Mutating an antibody against a Hymenobacter BLUF domain-containing protein

The target is a BLUF domain-containing protein from Hymenobacter: MYHIIYSSQAKKAMTLTTLVVLLMQARALNERQHVTGALVYGAGQFMQVMEGEEAVIKDLYERIVQDPRHHDVRKLAEGPIATRSFAQWAMAFGEVPADKFEVLCRVAEYQTPAQMADHLAVGRAVDERLLAKMKELVHMHAKG

The starting antibody Fv, with each chain numbered sequentially, is: VH: QVQLQQSGAELVRPGTSVKISCKASGYISTTYPVGWVKQRPGHGLEWIGDIIPKFGYTNYNEKFKGKATLTADTSSSTAYMQLSSLTSEDSAVYFCATGKDVYLYWGQGTTLTVSS VL: DIQMTQSSSSFSVSLGDRTTITCKASEDIKSHLAWFQQKPGNAPRLLISGASDLQTGVPSRFSGSGSGKDYTLSITSLQTEDVATYYCQQYSSLSPTFGGGTKLEIK

In silico complex, binder last:
Amino acid sequence: MYHIIYSSQAKKAMTLTTLVVLLMQARALNERQHVTGALVYGAGQFMQVMEGEEAVIKDLYERIVQDPRHHDVRKLAEGPIATRSFAQWAMAFGEVPADKFEVLCRVAEYQTPAQMADHLAVGRAVDERLLAKMKELVHMHAKG
Amino acid sequence: QVQLQQSGAELVRPGTSVKISCKASGYISTTYPVGWVKQRPGHGLEWIGDIIPKFGYTNYNEKFKGKATLTADTSSSTAYMQLSSLTSEDSAVYFCATGKDVYLYWGQGTTLTVSS
Amino acid sequence: DIQMTQSSSSFSVSLGDRTTITCKASEDIKSHLAWFQQKPGNAPRLLISGASDLQTGVPSRFSGSGSGKDYTLSITSLQTEDVATYYCQQYSSLSPTFGGGTKLEIK
Repeated sequence: MYHIIYSSQAKKAMTLTTLVVLLMQARALNERQHVTGALVYGAGQFMQVMEGEEAVIKDLYERIVQDPRHHDVRKLAEGPIATRSFAQWAMAFGEVPADKFEVLCRVAEYQTPAQMADHLAVGRAVDERLLAKMKELVHMHAKG
Repeated sequence: QVQLQQSGAELVRPGTSVKISCKASGYISTTYPVGWVKQRPGHGLEWIGDIIPKFGYTNYNEKFKGKATLTADTSSSTAYMQLSSLTSEDSAVYFCATGKDVYLYWGQGTTLTVSS
Repeated sequence: DIQMTQSSSSFSVSLGDRTTITCKASEDIKSHLAWFQQKPGNAPRLLISGASDLQTGVPSRFSGSGSGKDYTLSITSLQTEDVATYYCQQYSSLSPTFGGGTKLEIK
């Protein structure tokens, strides 16, 4: 079992119609490939986690980087995982206000040596904190 | 190139149902919503609802929930709107329209007359 | 639902003149606004999307502007074929709504 977490910038502001189409397409593909995950959208930015077989996830990520609907794709985390964080969803989804997305970005951006030392001591604590925050955001803002 | 052809005019009695078709010729993505619009004589445009044919995903104007039912058949490139429990208030021209986010392509309209 | 208000139901304007048609949304629609032209007996025709993006094949005398809640359609050199009813529509929500329409007549 493997995951990739990335962020990106939407090329242009998404209408809700366009976002719904994107979600439906992603969910259909993920079901066929046994991929699970979550997508958070806010302030013209995306953050996504994808979970599944390593070869499938790596190939899917390469295709996502090529998608013209966004740019500035940044891989935030990658690696083997023991269990899925979003096992019940082909794509859990949350649209959030800009301030809530900013909180998510801050969790992803550990830049100081003190912060690095704390996370090295905990191992994969950055991935776990990021996934926990994404779970919170999709539950809090998942209603359509 | 792309054209939406709607089924012909209908004259029906109150209390019955009618099903209006909207067939696409030329290429249109099945991920584009197909919307339906009502226009009574001398009145403006009123959005009824839409459907994304690939997924069967629908949204309805609250005023038309229970009145209109939207379906699509991707194999025949045809969208349908069924109107039920017809009254004289349902007499109008009905348009289908589609596009990525905005209605770029429109059908010619279907005139429905509900008369006792 | 987002309500769309066109403040004038009709205008009479001279040939060759400039006219503007306004449309106000009940909330910010982020420039997700379309303008349609409709002549009697015909389906609506898309003129402008994204508040200001002129559709291919639409004469350049048509232009759109605005942001937030307030939007304007301008016609700079009015011609006889411009006699029609003009509707705005927001597509910011999953329930896109139309304005009431503005009928343009020539004196």

Every structure and binding outcome described here is a computational prediction, and none is a measurement.

The first trial, light L94->M, is predicted to underperform the starting design by a wide margin. In CDR-L3, L94 rests against L16 and V20 on a target helix, whereas the variant cannot be placed on the target with confidence. Methionine is also hydrophobic, so the loss suggests that leucine's compact, branched shape matters. The starting design remains the current lead.

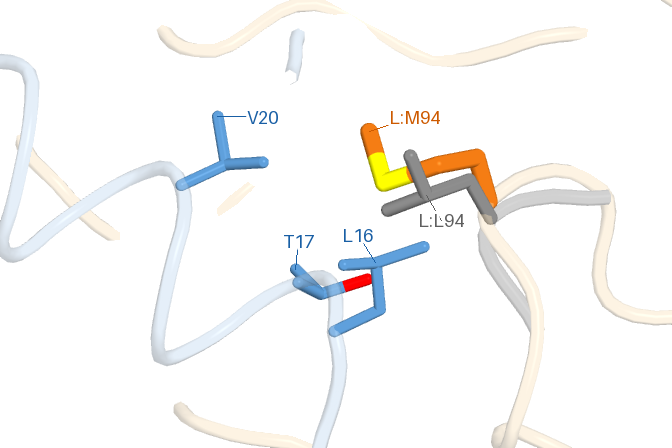
Light L94->M near target L16, T17 and V20, with the old side chain in gray, the new one in orange and target residues in blue. These views use one predicted model apiece and draw its polar contacts as dashes; the discussion ignores those that don't recur across predictions.

For light Q55->E, the predicted binding verdict is neutral. Neither side chain at this CDR-L2 position keeps in touch with the target, so the added charge probably has little to act on. The mutation is not kept.

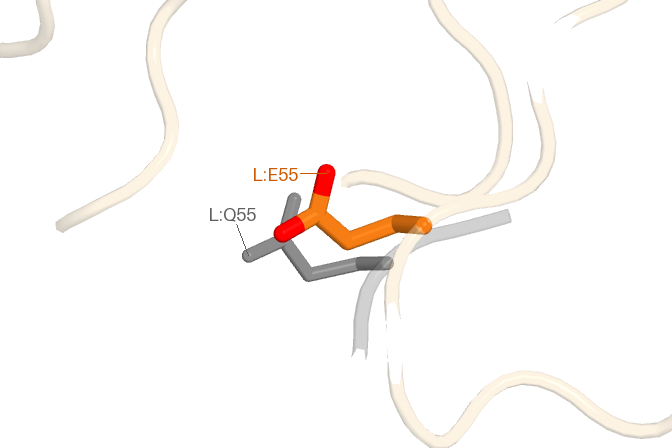
Light Q55->E, with no target residue close enough to be drawn.

The heavy D101->Q variant is expected to bind much less tightly than the current lead. D101, in CDR-H3, hydrogen-bonds to target T18. Glutamine can form hydrogen bonds too, but it is longer and uncharged, and either difference could explain why no dependable complex emerges.

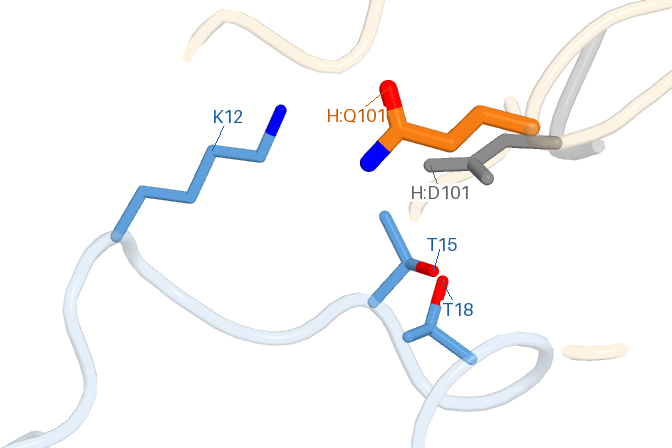
Heavy D101->Q, overlaid on the earlier design's pose, near target K12, T15 and T18.

With heavy F55->Y introduced, predicted affinity falls. F55, in CDR-H2, lies against M24 and Q25 of the target helix. Tyrosine keeps the ring, yet the variant's position on the target becomes uncertain. The added hydroxyl may be awkward to accommodate on this partly nonpolar surface.

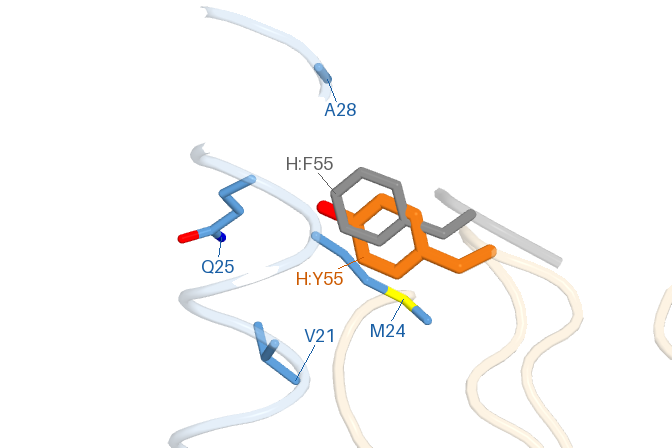
Heavy F55->Y near target V21, M24, Q25 and A28.

Heavy D101->M is predicted to fall far short of the current lead. Methionine cannot reproduce aspartate's hydrogen bond to target T18, and the model finds no reliable binding arrangement. Like glutamine, it adds length and removes charge, which points to a need for a short acidic side chain.

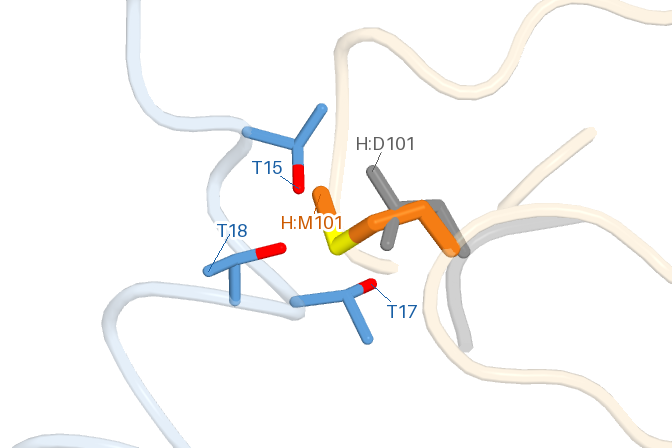
Heavy D101->M, overlaid on the earlier design's pose, near target T15, T17 and T18.

For light P96->Y, the computed verdict is strongly favorable. The CDR-L3 proline makes no lasting contact, while tyrosine reaches target T17 and forms a hydrogen bond. The heavy chain adjusts as well: K100 now touches target T18, and D101 trades its hydrogen bond to T18 for packing against T17 and T18. The gain plausibly comes from giving the threonine hydroxyl a partner while drawing CDR-H3 into closer contact. This variant becomes the current lead, and later trials carry light Y96.

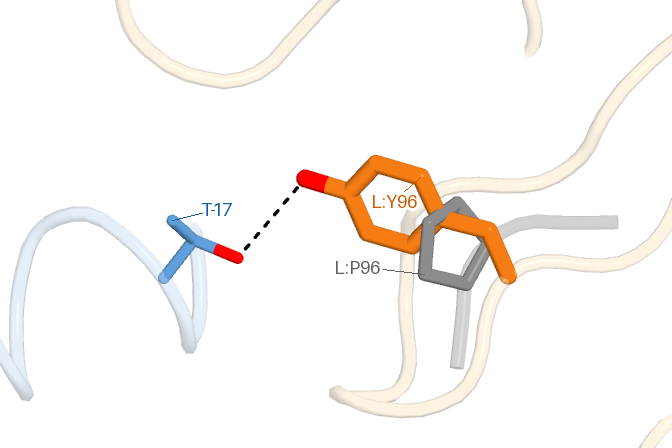
Light P96->Y near target T17.

The heavy F55->M variant is expected to bind far more weakly than the current lead. Phenylalanine's contacts with target M24 and Q25 give way to a complex too uncertain to interpret. A flexible hydrophobic chain seems a poor substitute for a flat, rigid ring.

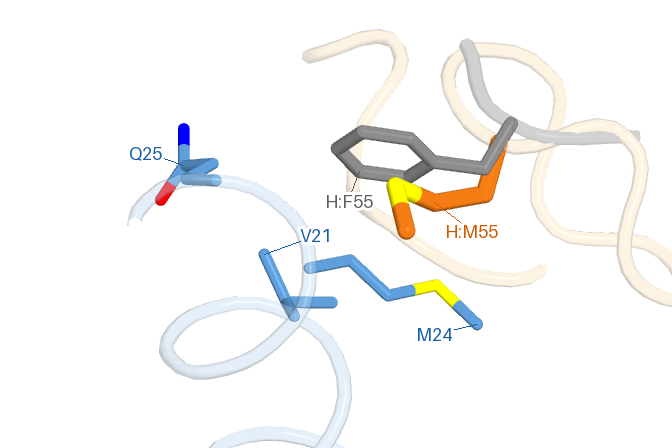
Heavy F55->M, overlaid on the earlier design's pose, near target V21, M24 and Q25.

With light S92->K introduced, modelled affinity drops sharply. This CDR-L3 serine only grazes target L16, and the lysine variant has no well-defined placement. So marginal a contact does not explain the loss, though a long, charged side chain may be hard to fit here.

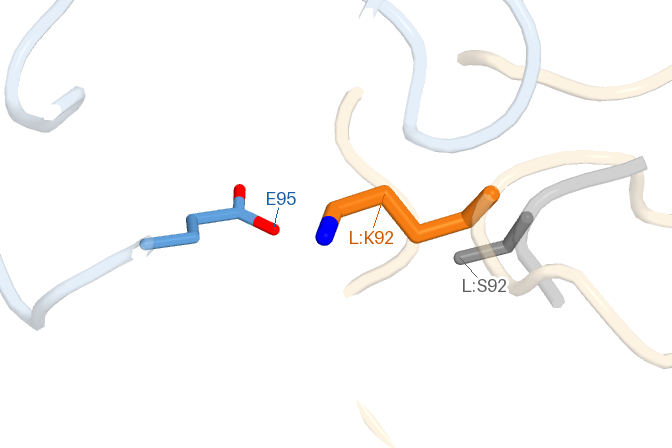
Light S92->K near target E95.

Light L94->E is predicted to perform much worse than the current lead. Leucine's packing against target L16 and V20 is replaced by no trustworthy arrangement. Glutamate lacks leucine's shape, as methionine does, and would also bring a charge against two nonpolar side chains, probably at the cost of shedding bound water.

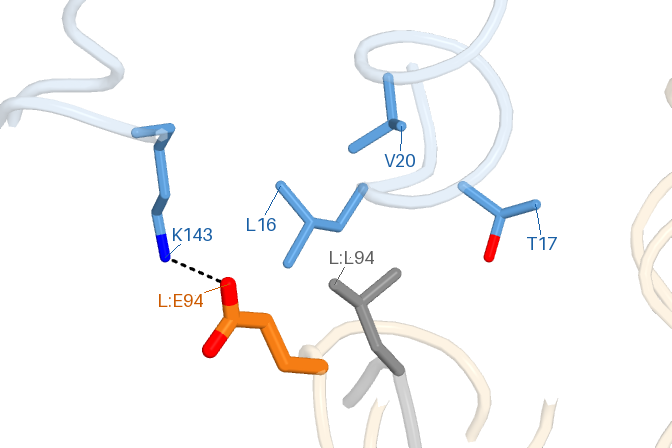
Light L94->E near target L16, T17, V20 and K143.

For heavy P33->S, the predicted verdict is unfavorable. The CDR-H1 proline sits against target T17, and serine loses that contact. Heavy D101 regains its hydrogen bond to target T18, but the packing that heavy K100 and D101 acquired with light Y96 disappears. Proline's rigid ring appears to help seat the heavy chain around these threonines.

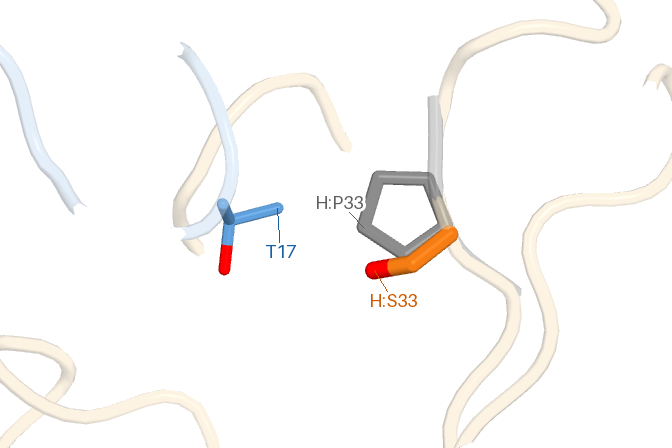
Heavy P33->S near target T17.

The heavy Y57->H variant is expected to bind about as well as the current lead. Histidine covers target V20 and M24 just as tyrosine does, suggesting that a flat ring suffices at this CDR-H2 position and that the hydroxyl adds little. The lead retains tyrosine.

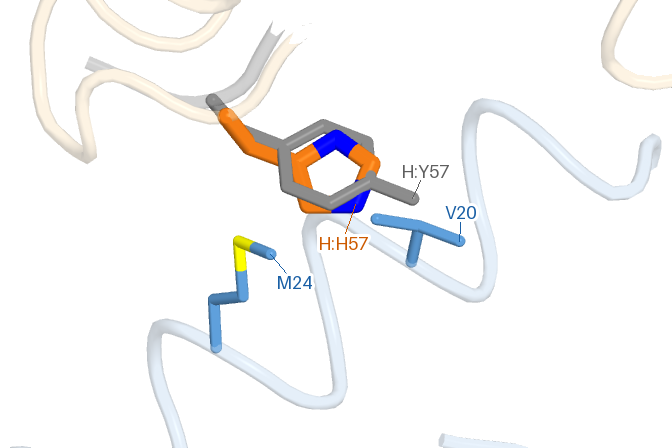
Heavy Y57->H near target V20 and M24.

With heavy F55->D introduced, computed affinity falls steeply. Aspartate offers a small, charged group where phenylalanine spreads across target M24 and Q25, and no convincing complex results. Taken with the plain loss for tyrosine and the large one for methionine, this suggests a preference for a wholly nonpolar aromatic ring.

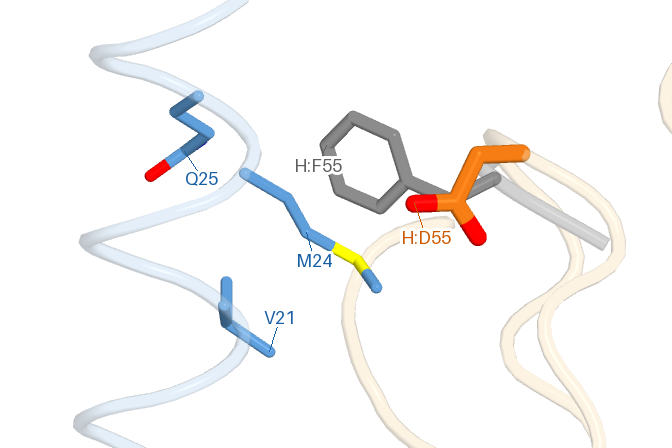
Heavy F55->D, overlaid on the earlier design's pose, near target V21, M24 and Q25.

Heavy D101->Y is predicted to trail the current lead by a long way. In this lead, D101 hydrogen-bonds to target T15 and nestles against T15, T17 and T18. The tyrosine variant cannot be docked with any certainty. Glutamine, methionine and tyrosine are all larger than aspartate and all neutral, so the threonine cluster may demand small size, negative charge or both.

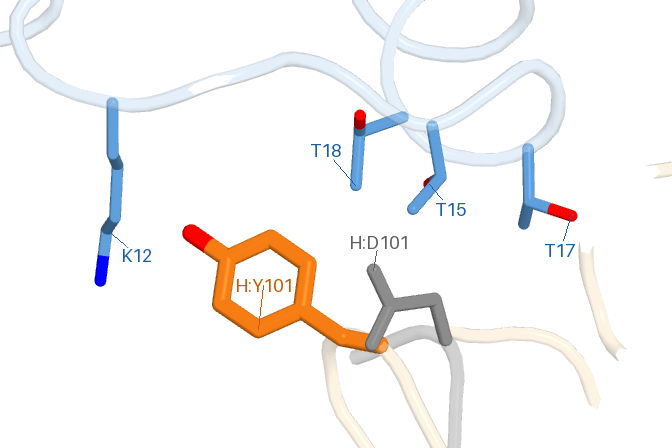
Heavy D101->Y, overlaid on the earlier design's pose, near target K12, T15, T17 and T18.

For light L94->Y, the modelled verdict is unfavorable. Tyrosine keeps the contact with target L16 but loses V20, which heavy I52 now touches. Heavy D101 returns to hydrogen-bonding with target T18, while its packing on T17 and T18 is lost, as is that of heavy K100 on T18. The bulky ring seems to shift the whole fit. It costs less than methionine or glutamate, but none matches leucine.

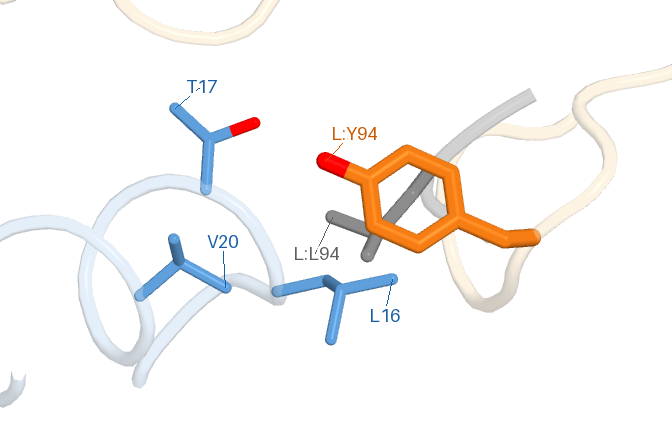
Light L94->Y near target L16, T17 and V20.

The heavy K100->E variant is expected to bind more tightly than the current lead. Glutamate preserves this CDR-H3 position's contact with target T18 and adds a salt bridge to K12, in a target loop. Reversing the charge probably turns an unfavorable pairing of two lysines into an attraction. The variant becomes the current lead, carrying heavy E100 alongside light Y96.

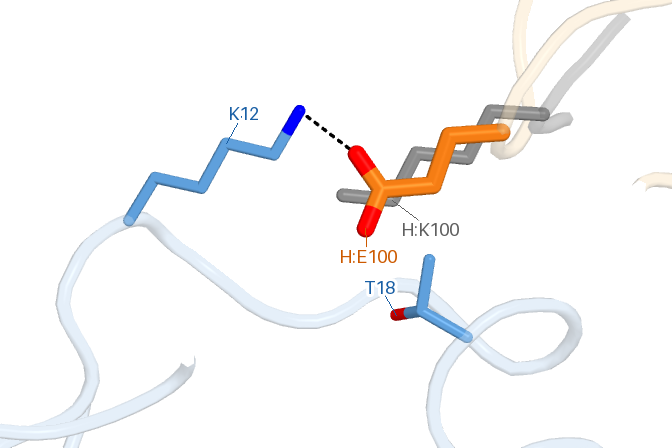
Heavy K100->E near target K12 and T18.

With heavy E100->T introduced, predicted affinity falls a long way. Threonine cannot form the salt bridge to target K12, and the variant has no secure placement. Since lysine supports a complex without that bridge, charge is unlikely to be the whole explanation. The short, branched threonine may also fail to reach target T18 or may disturb the loop. Glutamate stays.

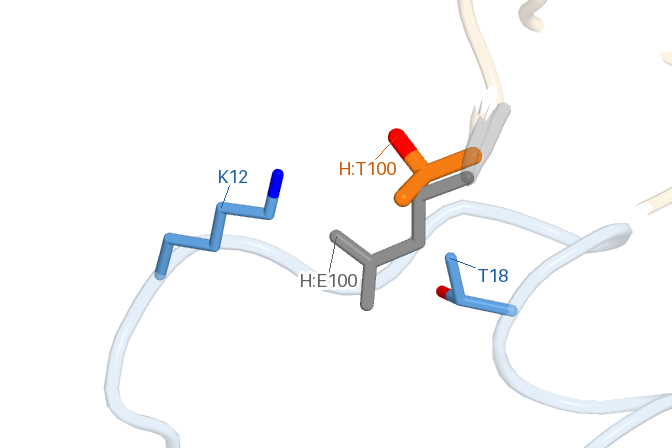
Heavy E100->T, overlaid on the earlier design's pose, near target K12 and T18.

The best design overall is light P96->Y + heavy K100->E. It is predicted to bind far better than the starting design, with moderate confidence in the modelled interface.

Its sequence is: VH: QVQLQQSGAELVRPGTSVKISCKASGYISTTYPVGWVKQRPGHGLEWIGDIIPKFGYTNYNEKFKGKATLTADTSSSTAYMQLSSLTSEDSAVYFCATGEDVYLYWGQGTTLTVSS VL: DIQMTQSSSSFSVSLGDRTTITCKASEDIKSHLAWFQQKPGNAPRLLISGASDLQTGVPSRFSGSGSGKDYTLSITSLQTEDVATYYCQQYSSLSYTFGGGTKLEIK

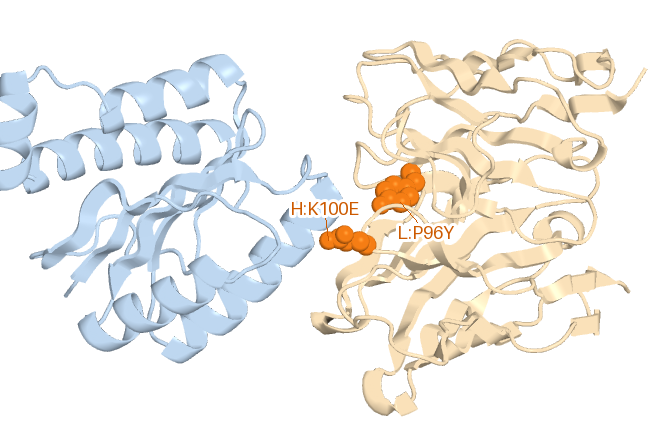
The whole final complex, with the target in pale blue, the antibody in pale orange and the side chains that differ from the start as orange spheres.

The predictions favor a binder that meets the target's loop and the start of its helix with polar groups, and the rest of that helix with closely fitting nonpolar surfaces. At the polar end, they favor tyrosine at light 96 to hydrogen-bond with target T17, glutamate at heavy 100 to pair with K12 and touch T18, and aspartate at heavy 101 among T15, T17 and T18. Proline at heavy 33 supports the contact with T17.

Along the helix, they favor leucine at light 94 against target L16 and V20, phenylalanine at heavy 55 against M24 and Q25, and a ring, either tyrosine or histidine, at heavy 57 over V20 and M24. Heavy T31 and I52 meet target V21, and light H32 and Y91 meet T15, although their preferences remain untested.

The changes to avoid, on these predictions, are larger neutral residues at heavy 101, threonine at heavy 100, serine at heavy 33 and lysine at light 92. At light 94 and heavy 55, acidic residues are strongly disfavored, and even methionine and tyrosine fall short, so hydrophobicity alone appears to be no substitute for the shape that fits.